# Shaping a nanobody against a nucleotidyltransferase

The target is a nucleotidyltransferase, or possibly one domain of it, from the Bacteroidota/Chlorobiota group. The site spans a largely hydrophobic helical face, the adjoining strands and nearby loops, and includes a cluster of acidic side chains.

Target sequence: MDKKYALNIAKRFSAEIKNIISAENVILFGSYAKGNYHKWSDIDIAIIVKNSNFDYFDIYKKLGAITLKLDTRIEPIIMDRTKDYSGFIESIKKEGIVIRS

Starting nanobody: QVQLVESGGGLVQAGGSLRLSCAASGYTDSRYYMGWFRQAPGKEREGVAAMSASSGYTLYADSVKGRFTISRDKGKNTVYLQMDSLKPEDTATYYCAAFRLSLIGTGSTQWGQGTQVTVSS

Structure prediction before any mutation:
Amino acid sequence: MDKKYALNIAKRFSAEIKNIISAENVILFGSYAKGNYHKWSDIDIAIIVKNSNFDYFDIYKKLGAITLKLDTRIEPIIMDRTKDYSGFIESIKKEGIVIRS
Amino acid sequence: QVQLVESGGGLVQAGGSLRLSCAASGYTDSRYYMGWFRQAPGKEREGVAAMSASSGYTLYADSVKGRFTISRDKGKNTVYLQMDSLKPEDTATYYCAAFRLSLIGTGSTQWGQGTQVTVSS
Repeated sequence: MDKKYALNIAKRFSAEIKNIISAENVILFGSYAKGNYHKWSDIDIAIIVKNSNFDYFDIYKKLGAITLKLDTRIEPIIMDRTKDYSGFIESIKKEGIVIRS
Repeated sequence: QVQLVESGGGLVQAGGSLRLSCAASGYTDSRYYMGWFRQAPGKEREGVAAMSASSGYTLYADSVKGRFTISRDKGKNTVYLQMDSLKPEDTATYYCAAFRLSLIGTGSTQWGQGTQVTVSS
């Protein structure tokens, strides 16, 4: 698995979640974005939302079904942009590859 | 091969507090979440709160936001659920869980044996 494959999977994942969650940004981050991945590395995908007006566990269950369909190495994480007190979202935007903006 | 041991359940009056503990052994994957699910009789098991082992990122069900707090020991495989402002609706068996967030609900979740929480009016 290489960076081109991870980008393709992230784009397909971004398309599949449109009916599940209203994402402001979808960003590939982690080892594939940094270029220090290995064969078993997870495909880390940040889903940035404007607000958390949903049940996180319900949404993650639906995302899991998409992960099984596409690639079980996908690690989606939903981040509320109004609750980024550590600057983690800022770091991801700086170091990651924007799939959807 | 993670073993999860819960403790801290009990009977409490509405408005009261309880603190649940879950100790994990054999757990080595930093990409996992640890957390709590609950199941009332005749209902499906539902997520309550979870925390990333590596980052400390937390998730809460809407029904418990502002009332429940998940935390962990530094450098240890123990998570806590502080449950404040308890309501009769919180009555359930609470299960500690270890899971990959991306695979939640797929059968890969490791479960504890459960601890009963009963909130009386």

Positions run sequentially along each chain, without antibody numbering. The structures are predictions, and every binding outcome is computed from them, not measured.

## 1. Position 104

The binder's I104, in CDR3, rests against target F57 and Y60. What happens with I to M at position 104?

The result is a predicted gain, and this design becomes the current lead. Methionine keeps both neighbors and adds target K61, probably because its unbranched chain reaches farther along the helix.

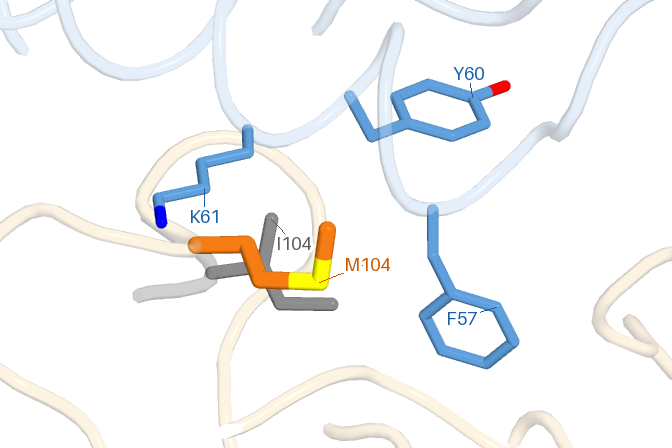
I to M at position 104 beside target F57, Y60 and K61, with the old side chain gray, the new one orange and target residues blue. Here and below, any dashes link polar atoms that lie close in one sampled model; some don't hold up in repeat predictions, and the text doesn't count them.

## 2. Positions 103 and 106

In CDR3, L103 touches target T72, and T106 meets target G64 and L68. How does the loop take L to Y at position 103 with T to F at position 106?

The pair is predicted to be damaging and is dropped. No reliable pose emerges, so the new contacts are unknown. One or both rings may be too large.

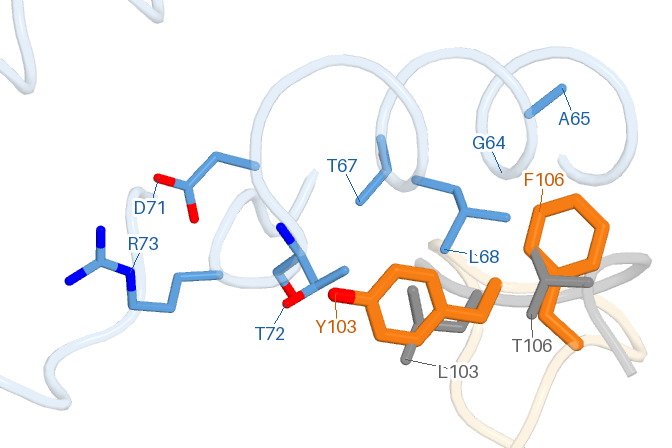
L to Y at position 103 and T to F at position 106, overlaid near target G64, L68 and T72.

## 3. Positions 100 and 104

CDR3's R100 forms salt bridges with target D42 and E75, while M104 lies against target F57, Y60 and K61. What follows from R to K at position 100 and M to Y at position 104?

A predicted loss follows, leaving the current lead in place. The model cannot place this binder with confidence. Lysine may span the acids less well than arginine, or tyrosine may crowd the helix.

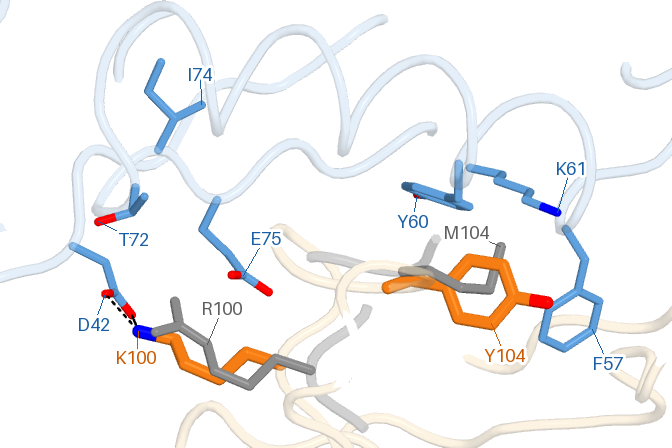
R to K at position 100 and M to Y at position 104, near target D42, E75, F57 and Y60.

## 4. Positions 102 and 106

The binder's S102 contacts target E75 and P76, and its T106 contacts target G64 and L68. How do S to V at position 102 and T to L at position 106 fare?

They bring a predicted loss and are discarded. V102 touches target T67 and P76, L106 retains only L68, and binder L59 and L103 lose target F57 and T72, respectively. The added bulk may nudge the loop out of place.

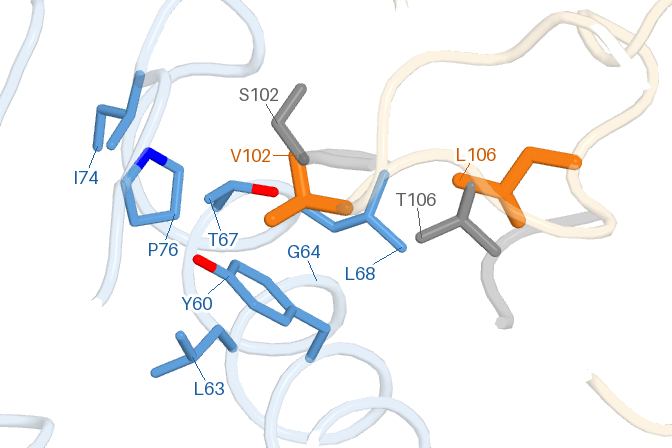
S to V at position 102 and T to L at position 106, among target T67, L68 and P76.

## 5. Positions 31 and 59

R31 in CDR1 pairs with target D42, and L59 in CDR2 nestles against target Y56, F57 and Y60. What comes of R to I at position 31 plus L to V at position 59?

The predicted loss is large, with no dependable pose, and neither swap stays. Isoleucine cannot form a salt bridge, and valine may fall short of the aromatic patch. Either could be responsible.

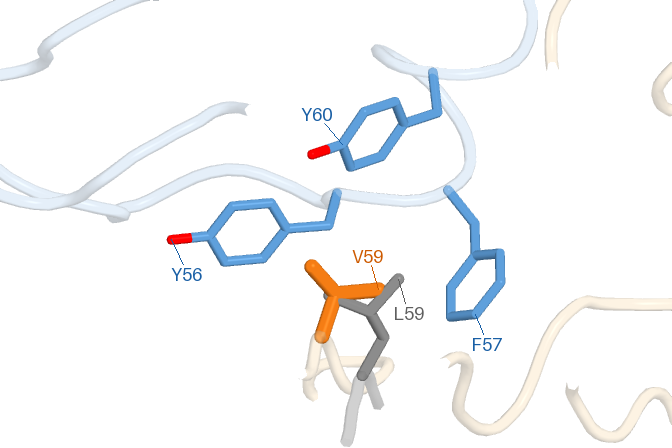
L to V at position 59, facing target Y56, F57 and Y60.

## 6. Positions 30 and 56

Neither S30 in CDR1 nor G56 in CDR2 has a lasting contact with the target. What is the effect of S to R at position 30 and G to D at position 56?

Together they are predicted to be advantageous and join the current lead. Neither new residue makes steady contact. Binder Y57 gains a hydrogen bond to target Y60 and contact with I77, while binder M104 loses target K61. The benefit may be indirect, and its source is unclear.

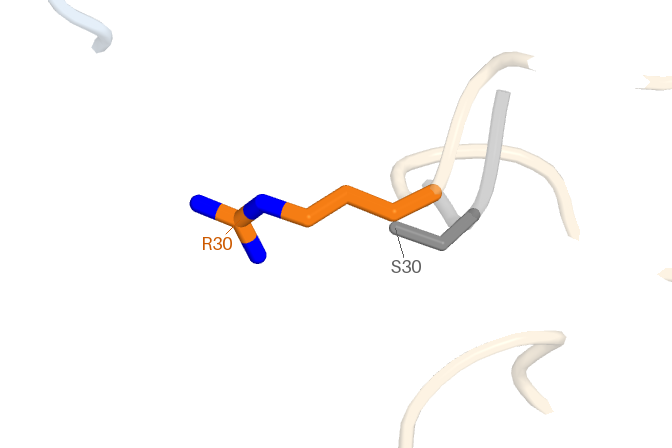
S to R at position 30, with no target residue close enough to draw.

## 7. Positions 57, 102 and 103

In CDR2, binder Y57 lies on target I77 and I78 and hydrogen-bonds to Y60 and the I78 backbone. Binder S102 hydrogen-bonds to target E75, and binder L103 grazes target T67, L68 and T72. What about Y to F at position 57, S to G at position 102 and L to I at position 103?

This design shows a predicted loss and is set aside. The phenylalanine only brushes target Y60 and I78, the glycine's backbone bonds to target T67 and E75, and the isoleucine stays marginal. Losing the tyrosine hydroxyl is a plausible cause, though not an isolated one.

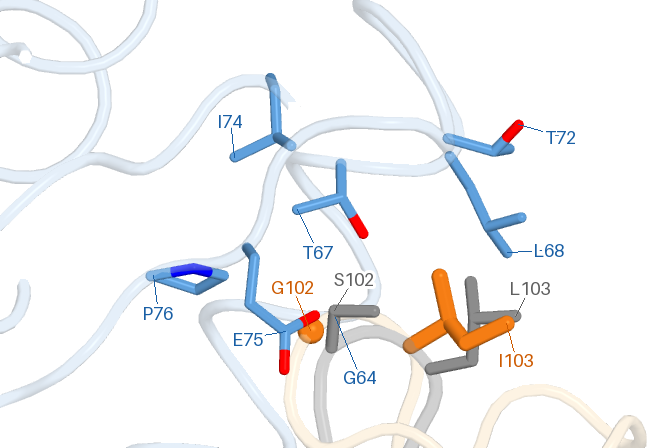
S to G at position 102 and L to I at position 103, near target T67, T72 and E75.

## 8. Positions 57 and 101

Binder Y57 holds target Y60, I77 and I78, and L101 in CDR3 also leans on target Y60. Where do Y to V at position 57 and L to Y at position 101 take the design?

They are predicted to be severely damaging, so the current lead stands. The binder shifts: V57 meets target F29, while Y101 touches target Y60 and P76 and forms a backbone hydrogen bond with I78. These contacts apparently do not make up for the original arrangement.

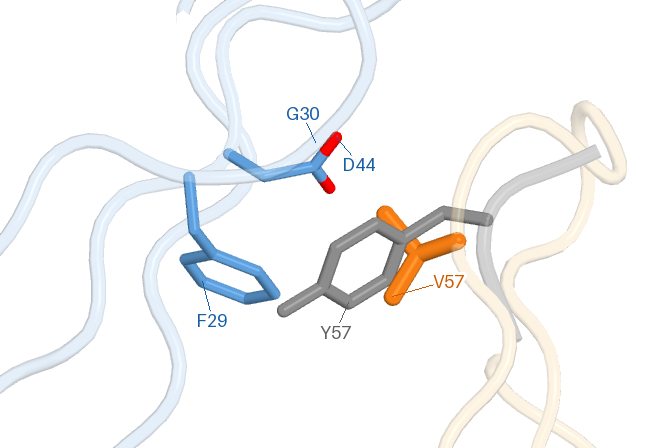
Y to V at position 57 in overlaid designs, with target F29, G30 and D44.

## 9. Positions 32, 52 and 55

Y32 in CDR1 and S52 and S55 in CDR2 have no consistent target partners. What results from Y to R at position 32, S to R at position 52 and S to V at position 55?

A predicted gain carries all three forward. R32 forms salt bridges with target D42 and D44, as binder R31 lets go of D42. R52 skims target I77, V55 meets target F88, and binder Y57 adds target Y85. Matching charge to the acids and a nonpolar group to the ring may both help.

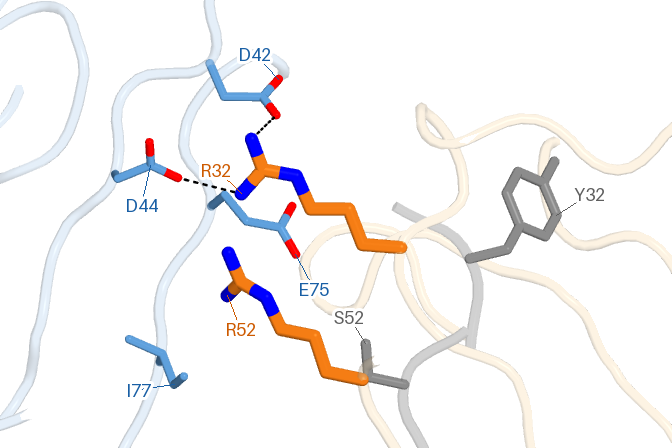
Y to R at position 32 and S to R at position 52, near target D42, D44, E75 and I77.

## 10. Positions 57 and 101

Binder Y57 now lies along target I77, I78, M79 and Y85, with its hydrogen bonds intact. Binder L101 touches target Y60 and bonds through its backbone to E75. How do Y to F at position 57 and L to I at position 101 compare?

A large predicted loss rules them out. The phenylalanine keeps only target I77 and I78, without hydrogen bonds. The isoleucine touches target Y60 and P76 but loses the E75 bond. Suspicion again falls on the missing hydroxyl, although either swap could contribute.

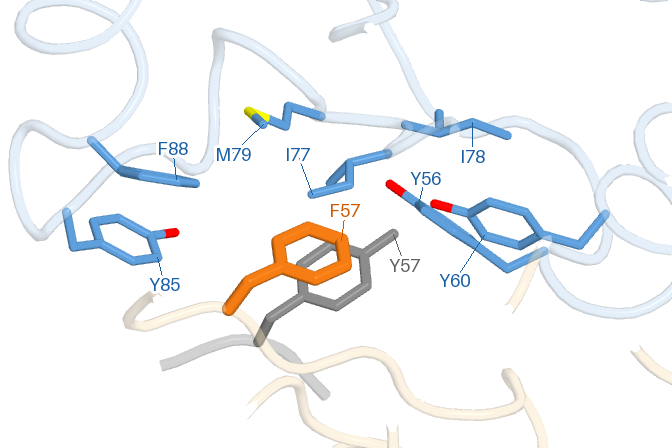
Y to F at position 57, among target Y60, I77, I78, M79 and Y85.

## 11. Positions 50 and 101

A50 in CDR2 touches target F57, while binder L101 contacts target Y60 and E75. What do A to M at position 50 and L to V at position 101 bring?

They bring a predicted gain and form the current lead. M50 reaches target F57 and Y60. V101 keeps the backbone bond and fits against target Y60, L63, E75 and P76, and binder Y33 also engages E75 and P76. Methionine may fill a gap while compact valine lets CDR3 settle closer.

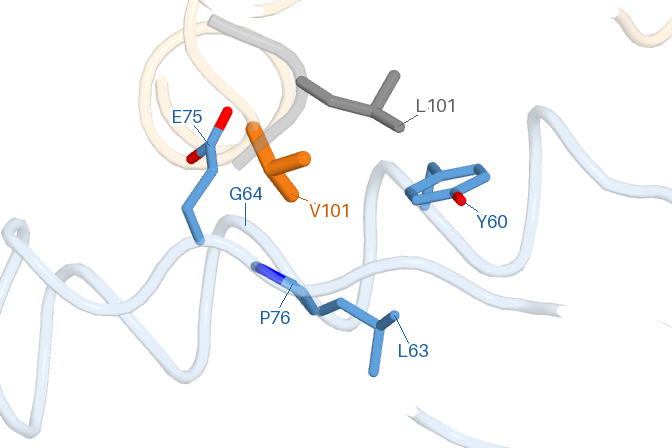
L to V at position 101, among target Y60, L63, E75 and P76.

## 12. Positions 33 and 52

Y33 in CDR1 rests on target E75 and hydrogen-bonds to the P76 backbone. Binder R52 now pairs with target D44 and touches I77. What happens with Y to V at position 33 and R to N at position 52?

The combination is predicted to be highly damaging and is not kept. V33 scarcely reaches target E75, and N52 retains only target I77. Giving up both the hydrogen bond and the salt bridge probably explains the loss.

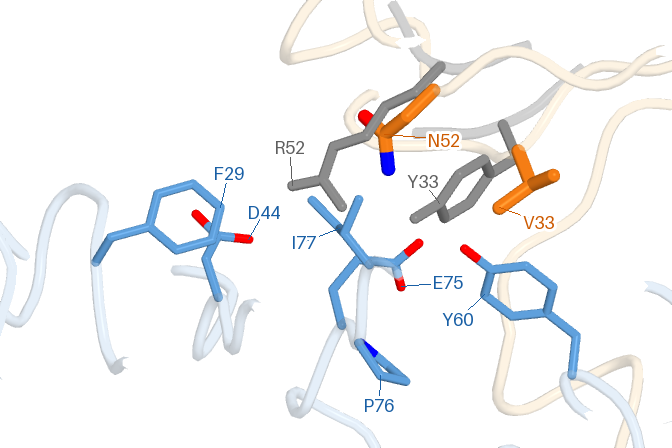
Y to V at position 33 and R to N at position 52, near target D44, E75, P76 and I77.

## 13. Position 105

G105 in CDR3 lightly brushes target K61, G64, A65 and L68. What does G to A at position 105 do?

It is predicted to be tolerated, with essentially no change, so the current lead keeps glycine. Alanine sits against target G64 and A65. A methyl group seems to fit without adding much.

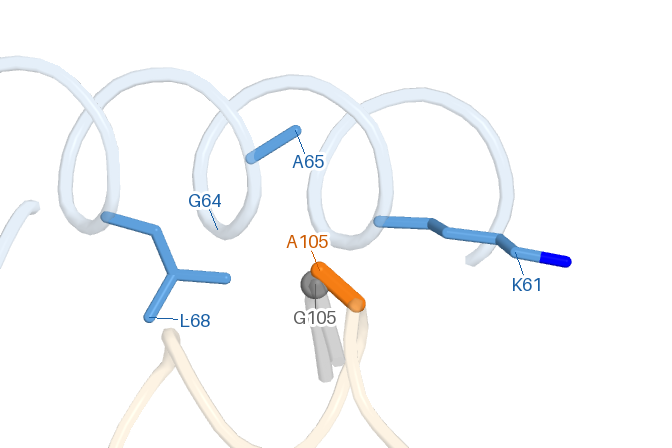
G to A at position 105, beside target K61, G64, A65 and L68.

## 14. Positions 57 and 105

Binder Y57 bridges target Y60 and the surface formed by I77, I78, M79 and Y85, while binder G105 skims the helix. How does the design respond to Y to K at position 57 and G to K at position 105?

The predicted loss is steep, and both swaps are dropped. K57 keeps only target I77, and K105 hardly touches target K61 and A65. Lysine probably cannot stand in for the tyrosine ring, and a positive charge near target K61 may add to the cost.

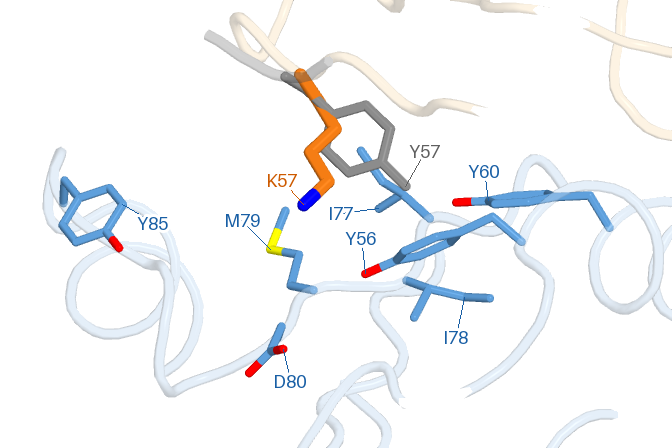
Y to K at position 57, among target Y60, I77, I78, M79 and Y85.

## 15. Positions 103 and 106

Binder L103 now lacks a steady partner, and binder T106 touches target L68. What about L to H at position 103 with T to S at position 106?

The pair is predicted to be advantageous and enters the current lead. H103 makes no regular contact, and S106 still meets target L68. The contacts do not explain the gain.

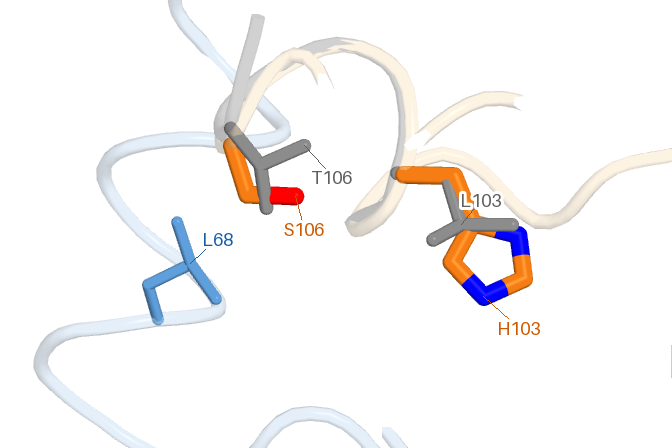
L to H at position 103 and T to S at position 106, with target L68.

## 16. Positions 33, 56 and 102

Binder Y33 engages target E75 and P76, binder D56 now hydrogen-bonds to target S86, and binder S102 touches target T72. What follows from Y to W at position 33, D to G at position 56 and S to G at position 102?

A large predicted loss leaves the current lead unchanged. W33 touches target Y60 and bonds to E75 but loses P76. G56 has no steady partner, and G102 only grazes the helix. Lost hydrogen bonds and more flexible loops may share the blame.

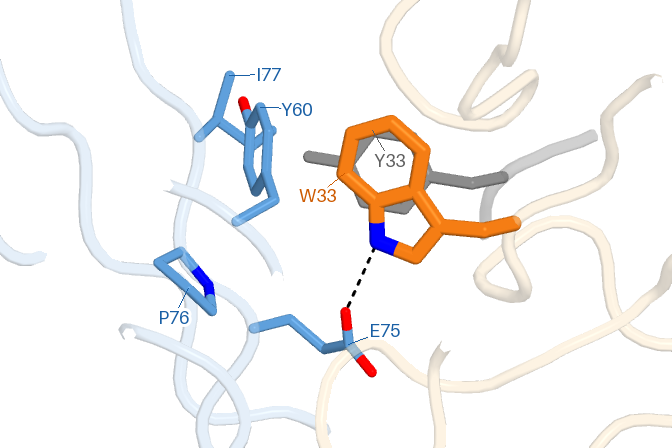
Y to W at position 33, near target Y60, E75, P76 and I77.

## What this target wants

The best design overall is design 15, with a confidently modelled interface and a large predicted gain over the start.

Its sequence: QVQLVESGGGLVQAGGSLRLSCAASGYTDRRRYMGWFRQAPGKEREGVAMMRASVDYTLYADSVKGRFTISRDKGKNTVYLQMDSLKPEDTATYYCAAFRVSHMGSGSTQWGQGTQVTVSS

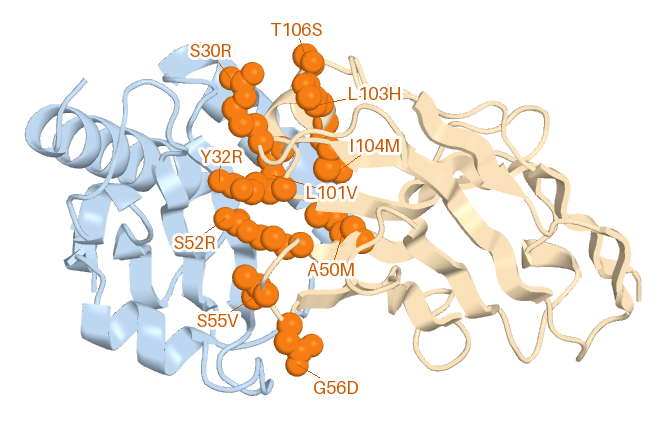
The final complex, with the target pale blue, the binder pale orange and side chains that differ from the start as orange spheres.

The predictions favor flexible hydrophobic side chains against the target's Y56, F57 and Y60 patch, supplied by binder M50, L59 and M104 alongside framework F37. Compact binder V101 fits between the target's helix and strand. They also favor arginines at binder positions 32, 52 and 100, facing target D42, D44 and E75.

Tyrosine looks especially important at binder position 57, where it combines packing with hydrogen bonds to target Y60 and the I78 backbone: every design replacing it shows a predicted loss. Binder Y33 similarly holds target E75 and P76, while binder V55 and D56 meet target F88 and S86.

The predictions argue against replacing either tyrosine, removing the arginines that face the acids, changing binder S102 to glycine or valine, or adding bulk at binder position 106. Most swaps come in groups, so these preferences for individual positions remain inferences.